# A minibinder for a GIY-YIG domain protein

An arginine in a loop near the target's C-terminus offers a binder three things: a positive charge, a long aliphatic stem and an accessible backbone. The target is a GIY-YIG domain-containing protein from Pseudomonadota, and the binder has 74 residues. All structures and binding effects described here are computed, not measured.

Target: MAAGGRKFTYVVYKITFPNGKIYIGKDIGRGGHSIRYFGSWSASLVESEFTKDQLMDFTIRREILFESPDRVEVSKKEIEFIISTKANDPRYGYNRTPRLAAPLVER

Starting binder: QPRPLGFPNYDDDIAEAERLPRDEAVEVLLSMADHLAVVLEVEAGYPPTPDAIAARRSERRALARVRRIVARYR

The two are predicted to dock like this:
Amino acid sequence: MAAGGRKFTYVVYKITFPNGKIYIGKDIGRGGHSIRYFGSWSASLVESEFTKDQLMDFTIRREILFESPDRVEVSKKEIEFIISTKANDPRYGYNRTPRLAAPLVER
Amino acid sequence: QPRPLGFPNYDDDIAEAERLPRDEAVEVLLSMADHLAVVLEVEAGYPPTPDAIAARRSERRALARVRRIVARYR
């Protein structure tokens, strides 16, 4: 049974950082309160790409892209969004999985 | 620095999850398992380079570990 009383069930969220790069994450937290949870992205990796002045006024945007009570559906959507937004390409985002590789062309 | 660099540290994430209260730990670990399962499915279509094979082995090991830990919480 999904955790009753939540504002949200399971969500896929997108974080947009001040440099325009993104992170796609999933939140299945007990409170359904994804607004205060900003995912498992690497703070050290992200911070290394900003100056001190930028970090002093550091704004991130969190958007909910998808909501469902079905944990498996949300996990599939998470990966779909990572791929479609290129969040796993270091030019565009901070996601580390799925790994960035060329798919087989002829299968 | 190779690209992509900084593969996820699943051991640290699992350890952090195990510090949570039981119900929360199970939810986090199941979410990790679902994530890893989908990642493995997507990466199955990748060319079988040595790096891809090593990455999939690491992901399978992490998934198996997560599932064993969840079974202990049942």
């Amino acid at each position: 049974m999904a955790a009753g009383g939540r504002k949200f069930t399971y969500v896929v969220y997108k974080i947009t950082f001040p440099n325009g790069k993104i992170y796609i994450g999933k939140d299945i937290g007990r409170g359904g309160h994804s607004i205060r949870y900003f995912g498992s992205w690497s703070a050290s990796l992200v911070e290394s790409e900003f100056t001190k002045d930028q970090l002093m006024d550091f704004t991130i945007r969190r958007e909910i892209l998808f909501e469902s009570p079905d944990r498996v559906e949300v996990s599939k959507k998470e990966i779909e969004f990572i791929i479609s937004t290129k969040a796993n390409d270091p030019r565009y985002g901070y996601n580390r999985t799925p790994r960035l590789a060329a798919p087989l062309v002829e299968r | 620095q190779p690209r992509p660099l900084g593969f996820p540290n699943y051991d640290d994430d699992i350890a952090e999850a195990e510090r949570l209260p039981r119900d929360e730990a199970v939810e986090v670990l199941l979410s990790m398992a679902d994530h890893l399962a989908v990642v493995l499915e997507v990466e199955a279509g990748y060319p079988p380079t040595p790096d891809a094979i090593a990455a999939r082995r690491s992901e399978r090991r992490a998934l198996a570990r997560v599932r064993r830990i969840v079974a202990r919480y049942r």

The arginine is R99. The binder's second helix runs from target K26 and R71 toward it. Each step is compared with the baseline, the best design so far.

## Step 1: E43D/Y46F

If tested, E43D/Y46F should come out far behind the baseline. Binder E43 and Y46 both hydrogen-bond to the backbone of target R99. Aspartate shortens one side chain, and phenylalanine strips the other's hydroxyl. No reliable pose emerges, and neither mutation can be blamed alone.

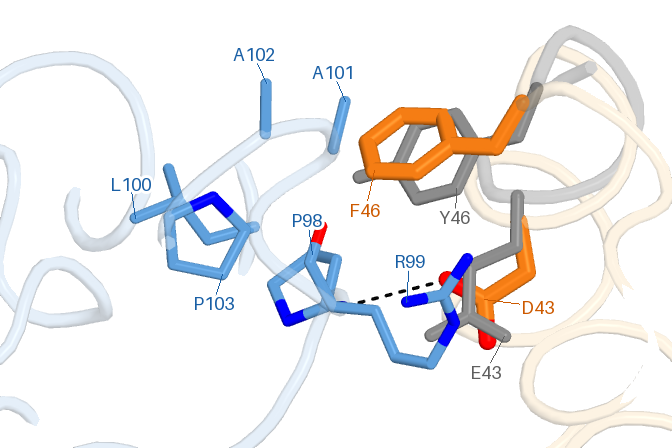
E43D/Y46F near target P98, R99 and A101, with old side chains gray, new ones orange and target residues blue. In every panel, a dashed line is a polar contact in that particular model; a bond that most other predictions lack is treated as absent in the text.

## Step 2: P47G/E59D

The P47G/E59D variant is predicted to engage the target about as strongly as the baseline. Glycine gives up proline's contact with target L104, while D59 forms a salt bridge with target R99, which E59 only grazed. These effects may cancel, or both may be minor.

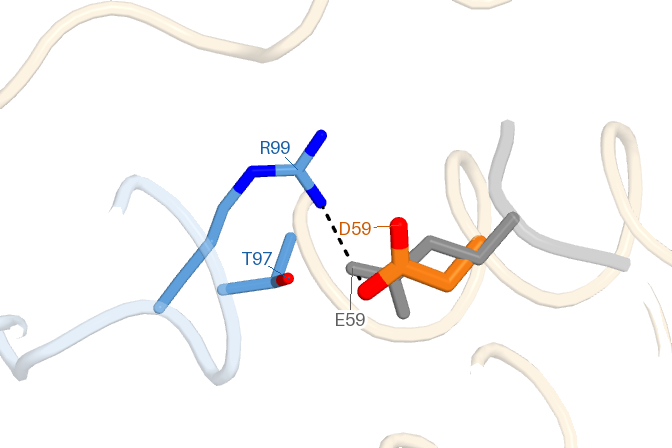
E59D beside target T97 and R99.

## Step 3: R3Q/H35N

With R3Q/H35N, the modelled binder underperforms the baseline. Binder position 3 has no lasting contact in either form. H35 hydrogen-bonds to target E78 and T97; the smaller asparagine keeps E78 but exchanges T97 for K26. Binder V39 also leaves T97, suggesting a looser hold on that loop.

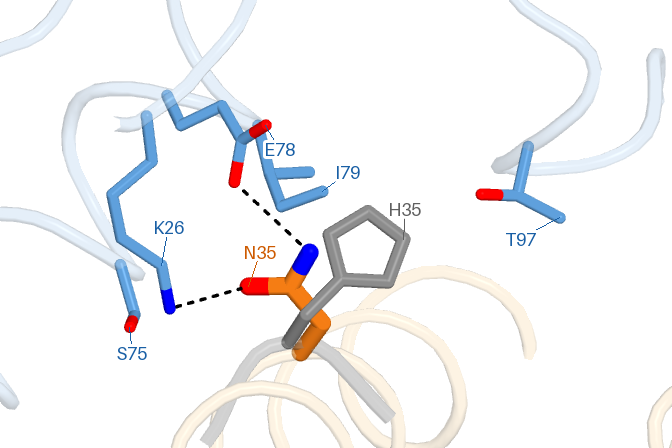
H35N among target K26, E78 and T97.

## Step 4: L30M/E59N

L30M/E59N should finish level with the baseline. Methionine lies against target R71 as leucine did, so either nonpolar chain seems to suit it. In the binder's third helix, N59 loses only glancing contacts with target T97 and R99.

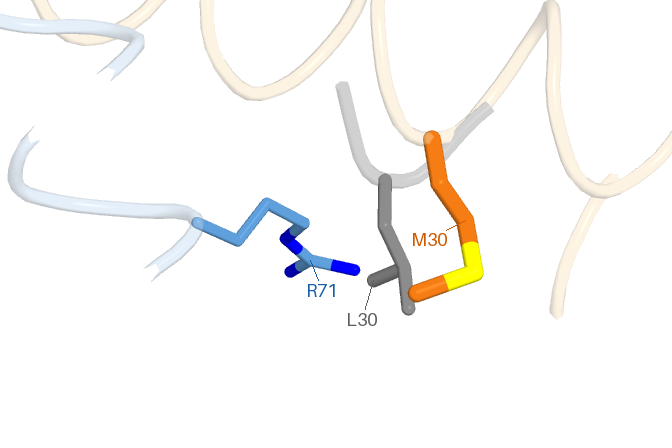
L30M against target R71.

## Step 5: L5Y/D13M

The L5Y/D13M variant is expected to bind more strongly and becomes the baseline. In the binder's N-terminal loop, L5 merely brushed target R96. Tyrosine's broad ring meets target L45, P90, Y94 and R96, and the residue hydrogen-bonds to K21. In the first helix, methionine reaches target F38, where aspartate made no lasting contact. The pose shifts, and added burial at both sites plausibly contributes.

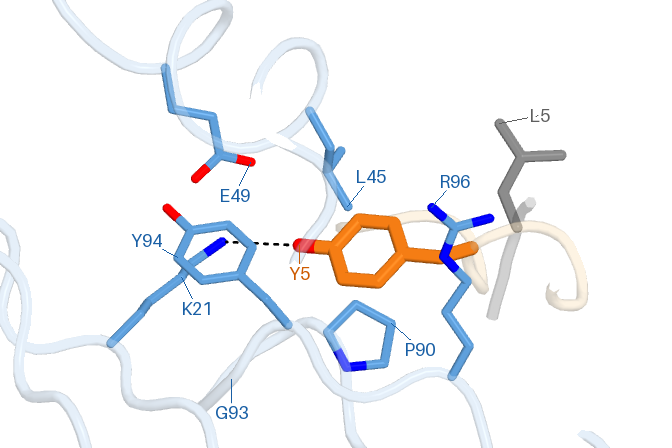
L5Y among target K21, L45, P90, Y94 and R96.

## Step 6: Q1T/Y5E

In the model, Q1T/Y5E underperforms the baseline. Binder position 1 stays clear of the target either way, while E5 keeps none of tyrosine's contacts. A charged carboxylate is probably a poor substitute for a ring on this largely nonpolar patch.

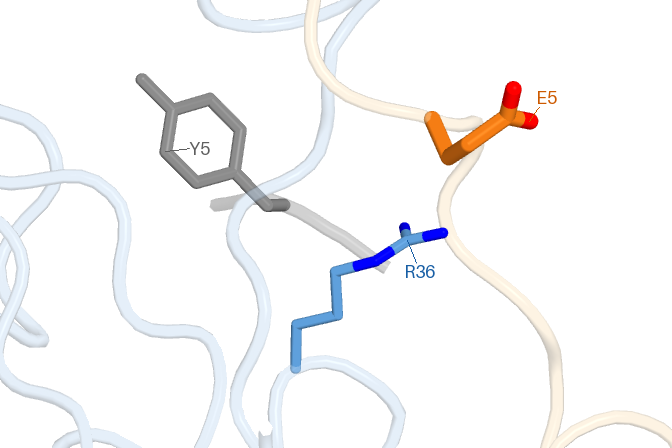
Y5E with target R36, the old binder laid onto the new pose.

## Step 7: V28L/S31Y

On testing, V28L/S31Y should trail the baseline. L28 moves from target Y37 to F38. Binder S31 hydrogen-bonded to target K26 and Y37; tyrosine trades those bonds for one to E78 and rests on K26 and F38. The added bulk may unsettle the second helix.

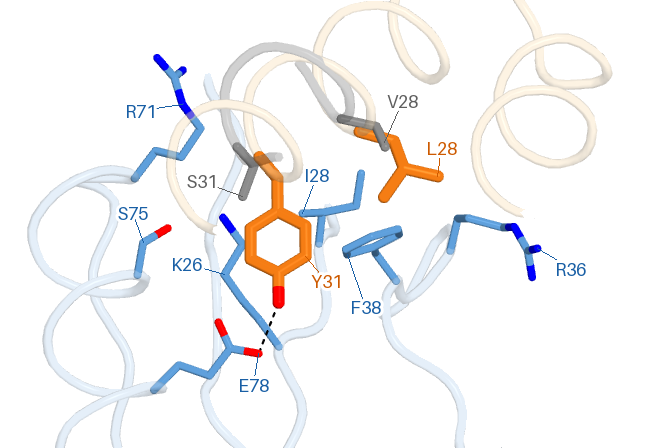
V28L/S31Y near target K26, F38 and E78.

## Step 8: Y46F

Y46F alone is predicted to engage the target less strongly than the baseline. The ring stays on target R99 and A101 but loses the backbone hydrogen bond and its contact with L100. Phenylalanine may keep tyrosine's bulk without its polar compensation. The milder loss hints that E43D contributed in step 1, though the baseline differs.

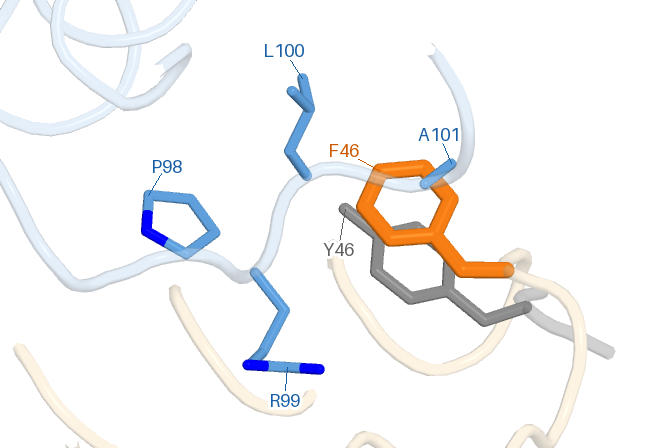
Y46F beside target R99, L100 and A101.

## Step 9: S31D

With S31D, computed binding falls below the baseline. Aspartate forms a salt bridge with target K26 and touches I28, but loses serine's contacts with Y37 and R71. Binder E24 and E27 also leave target F8. The charge pair apparently cannot repay the disturbed fit.

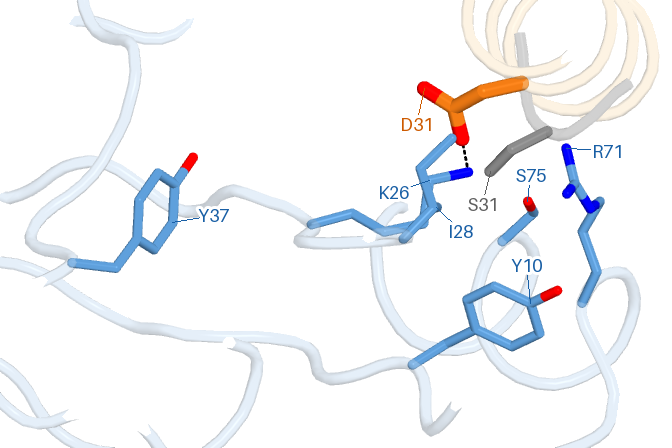
S31D near target K26, I28, Y37 and R71.

## Step 10: P2A/D34M

P2A/D34M should come out even with the baseline. Alanine weakens proline's packing on target P90 and R91. Methionine exchanges the salt bridge to target R71 for broader contact with R71, V72 and S75, which may compensate.

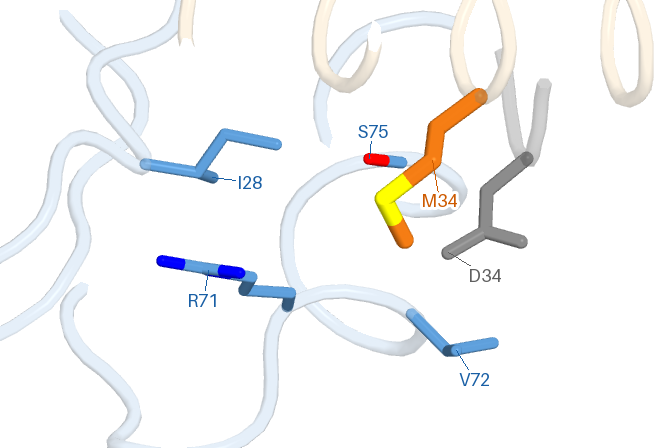
D34M against target R71, V72 and S75.

## Step 11: S31Q/A52G

The S31Q/A52G variant is expected to bind less strongly than the baseline. Binder position 52 only skims target R99 in either form. The longer Q31 keeps its backbone bond to target K26 and meets I28, but loses serine's other contacts. Binder M13 also leaves target F38, suggesting that the disturbance spreads.

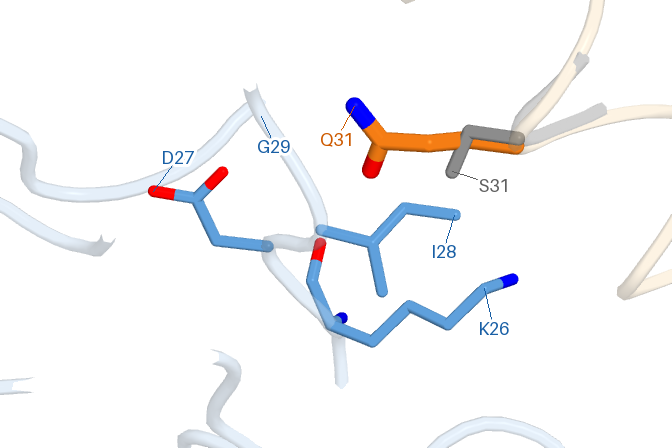
S31Q near target K26 and I28, the old binder laid onto the new pose.

## Step 12: Y5V/S31N

Modelled with Y5V/S31N, the binder underperforms the baseline. Valine, though nonpolar, retains none of tyrosine's contacts, probably for lack of reach. Asparagine hydrogen-bonds to target K26 but loses Y37 and R71. Either mutation could account for the decline.

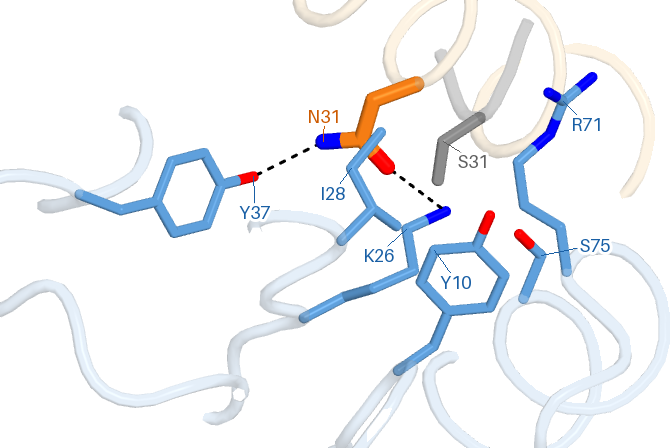
S31N near target K26, I28, Y37 and R71.

## Step 13: Y46I

If tested, Y46I should come out ahead, so it becomes the baseline. Isoleucine leaves target R99 and nestles against L100 and A101. Like phenylalanine, it lacks the hydroxyl, so that hydrogen bond appears dispensable. Removing the ring may free R99, which gains a salt bridge with binder D51 and a hydrogen bond with the backbone of binder Y5.

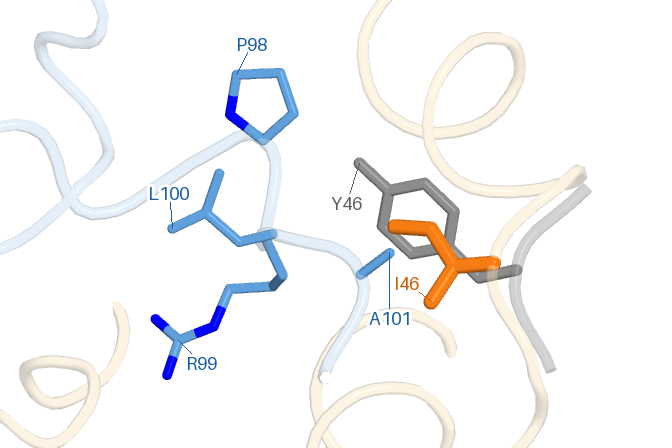
Y46I beside target R99, L100 and A101.

## Step 14: Y5L/M13D

The Y5L/M13D variant is predicted to engage the target far less strongly than the baseline. Of tyrosine's target partners, leucine keeps only L45, and D13 loses target F38. The pose shifts, and binder D51 parts from target R99. This reversal of step 5 supports the pair's value without separating its members.

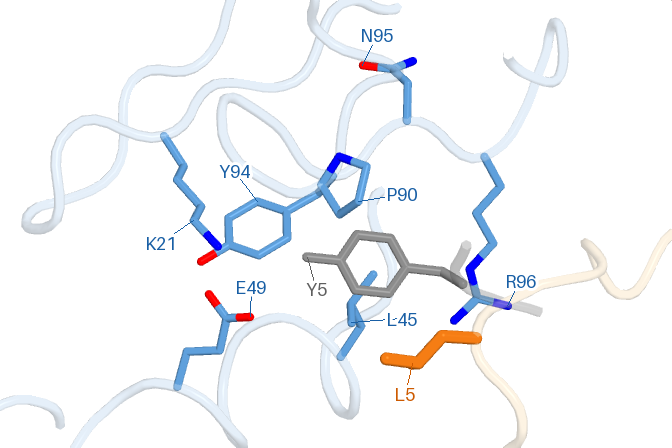
Y5L near target K21, L45, P90, Y94 and R96.

## Step 15: G6P/F7R

With G6P/F7R, the modelled binder outperforms the baseline and replaces it. Proline loses glycine's backbone hydrogen bond to target R99, and arginine puts a like charge where phenylalanine rested on R99. These contacts do not explain the gain. Proline may stiffen the loop, and elsewhere binder P2 meets target P90 and binder H35 regains target T97.

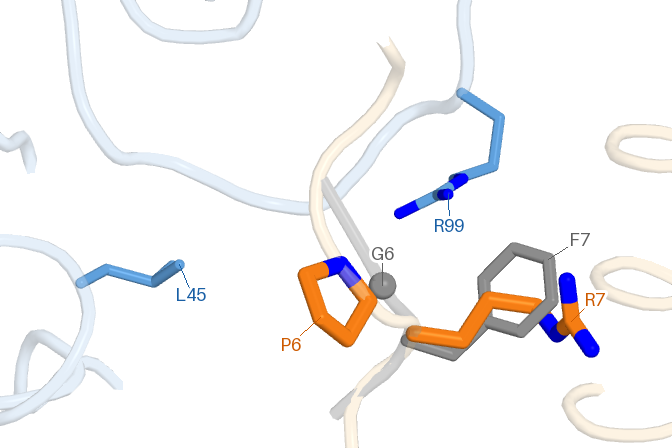
G6P/F7R near target L45 and R99.

## Step 16: D34V

D34V should perform about like the baseline. Valine gives up the salt bridge to target R71, keeps packing on R71 and V72, and adds S75. Binder S31 loses its bonds to target K26 at no apparent net cost. As with methionine, nonpolar contact seems an adequate substitute for charge at position 34.

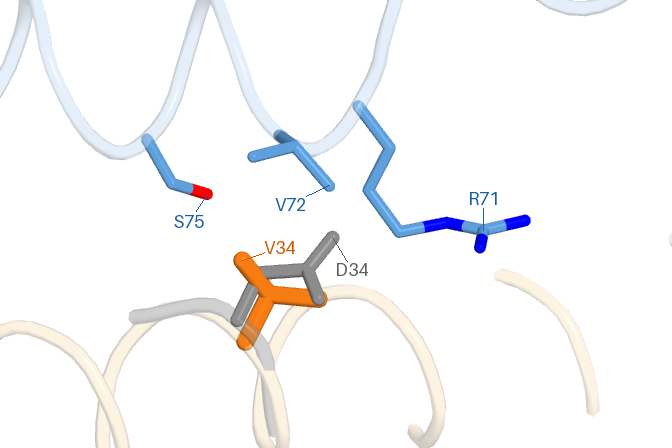
D34V against target R71, V72 and S75.

## What this target wants

The best design comes from step 15. It carries L5Y, G6P, F7R, D13M and Y46I, has a confidently modelled interface, and is predicted to bind far better than the start.

Final binder: QPRPYPRPNYDDMIAEAERLPRDEAVEVLLSMADHLAVVLEVEAGIPPTPDAIAARRSERRALARVRRIVARYR

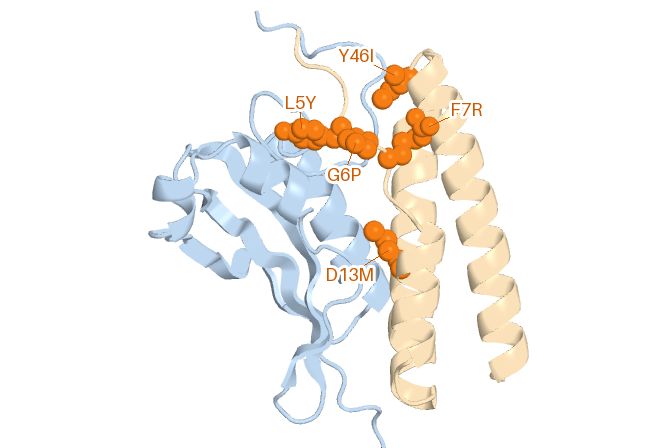
The final complex, with the target pale blue, the binder pale orange and side chains that differ from the start as orange spheres.

The predictions favor tyrosine at binder position 5, against target L45, P90, Y94 and R96, together with methionine at 13 on target F38. At 46 they favor isoleucine beside target A101, which leaves R99 free to pair with binder D51. Proline at 6 and arginine at 7 are supported only as a pair.

Along the second helix, they favor a small serine at 31 facing target K26, histidine at 35 between target E78 and T97, and glutamate at 43 reaching the R99 backbone. Binder V38, V39 and V42, never varied, cover target I79, I83 and P98. Positions 30, 34 and 59 appear tolerant.

The predictions argue against larger residues at 31, even one that makes a salt bridge, against smaller or charged replacements for Y5, and against phenylalanine at 46.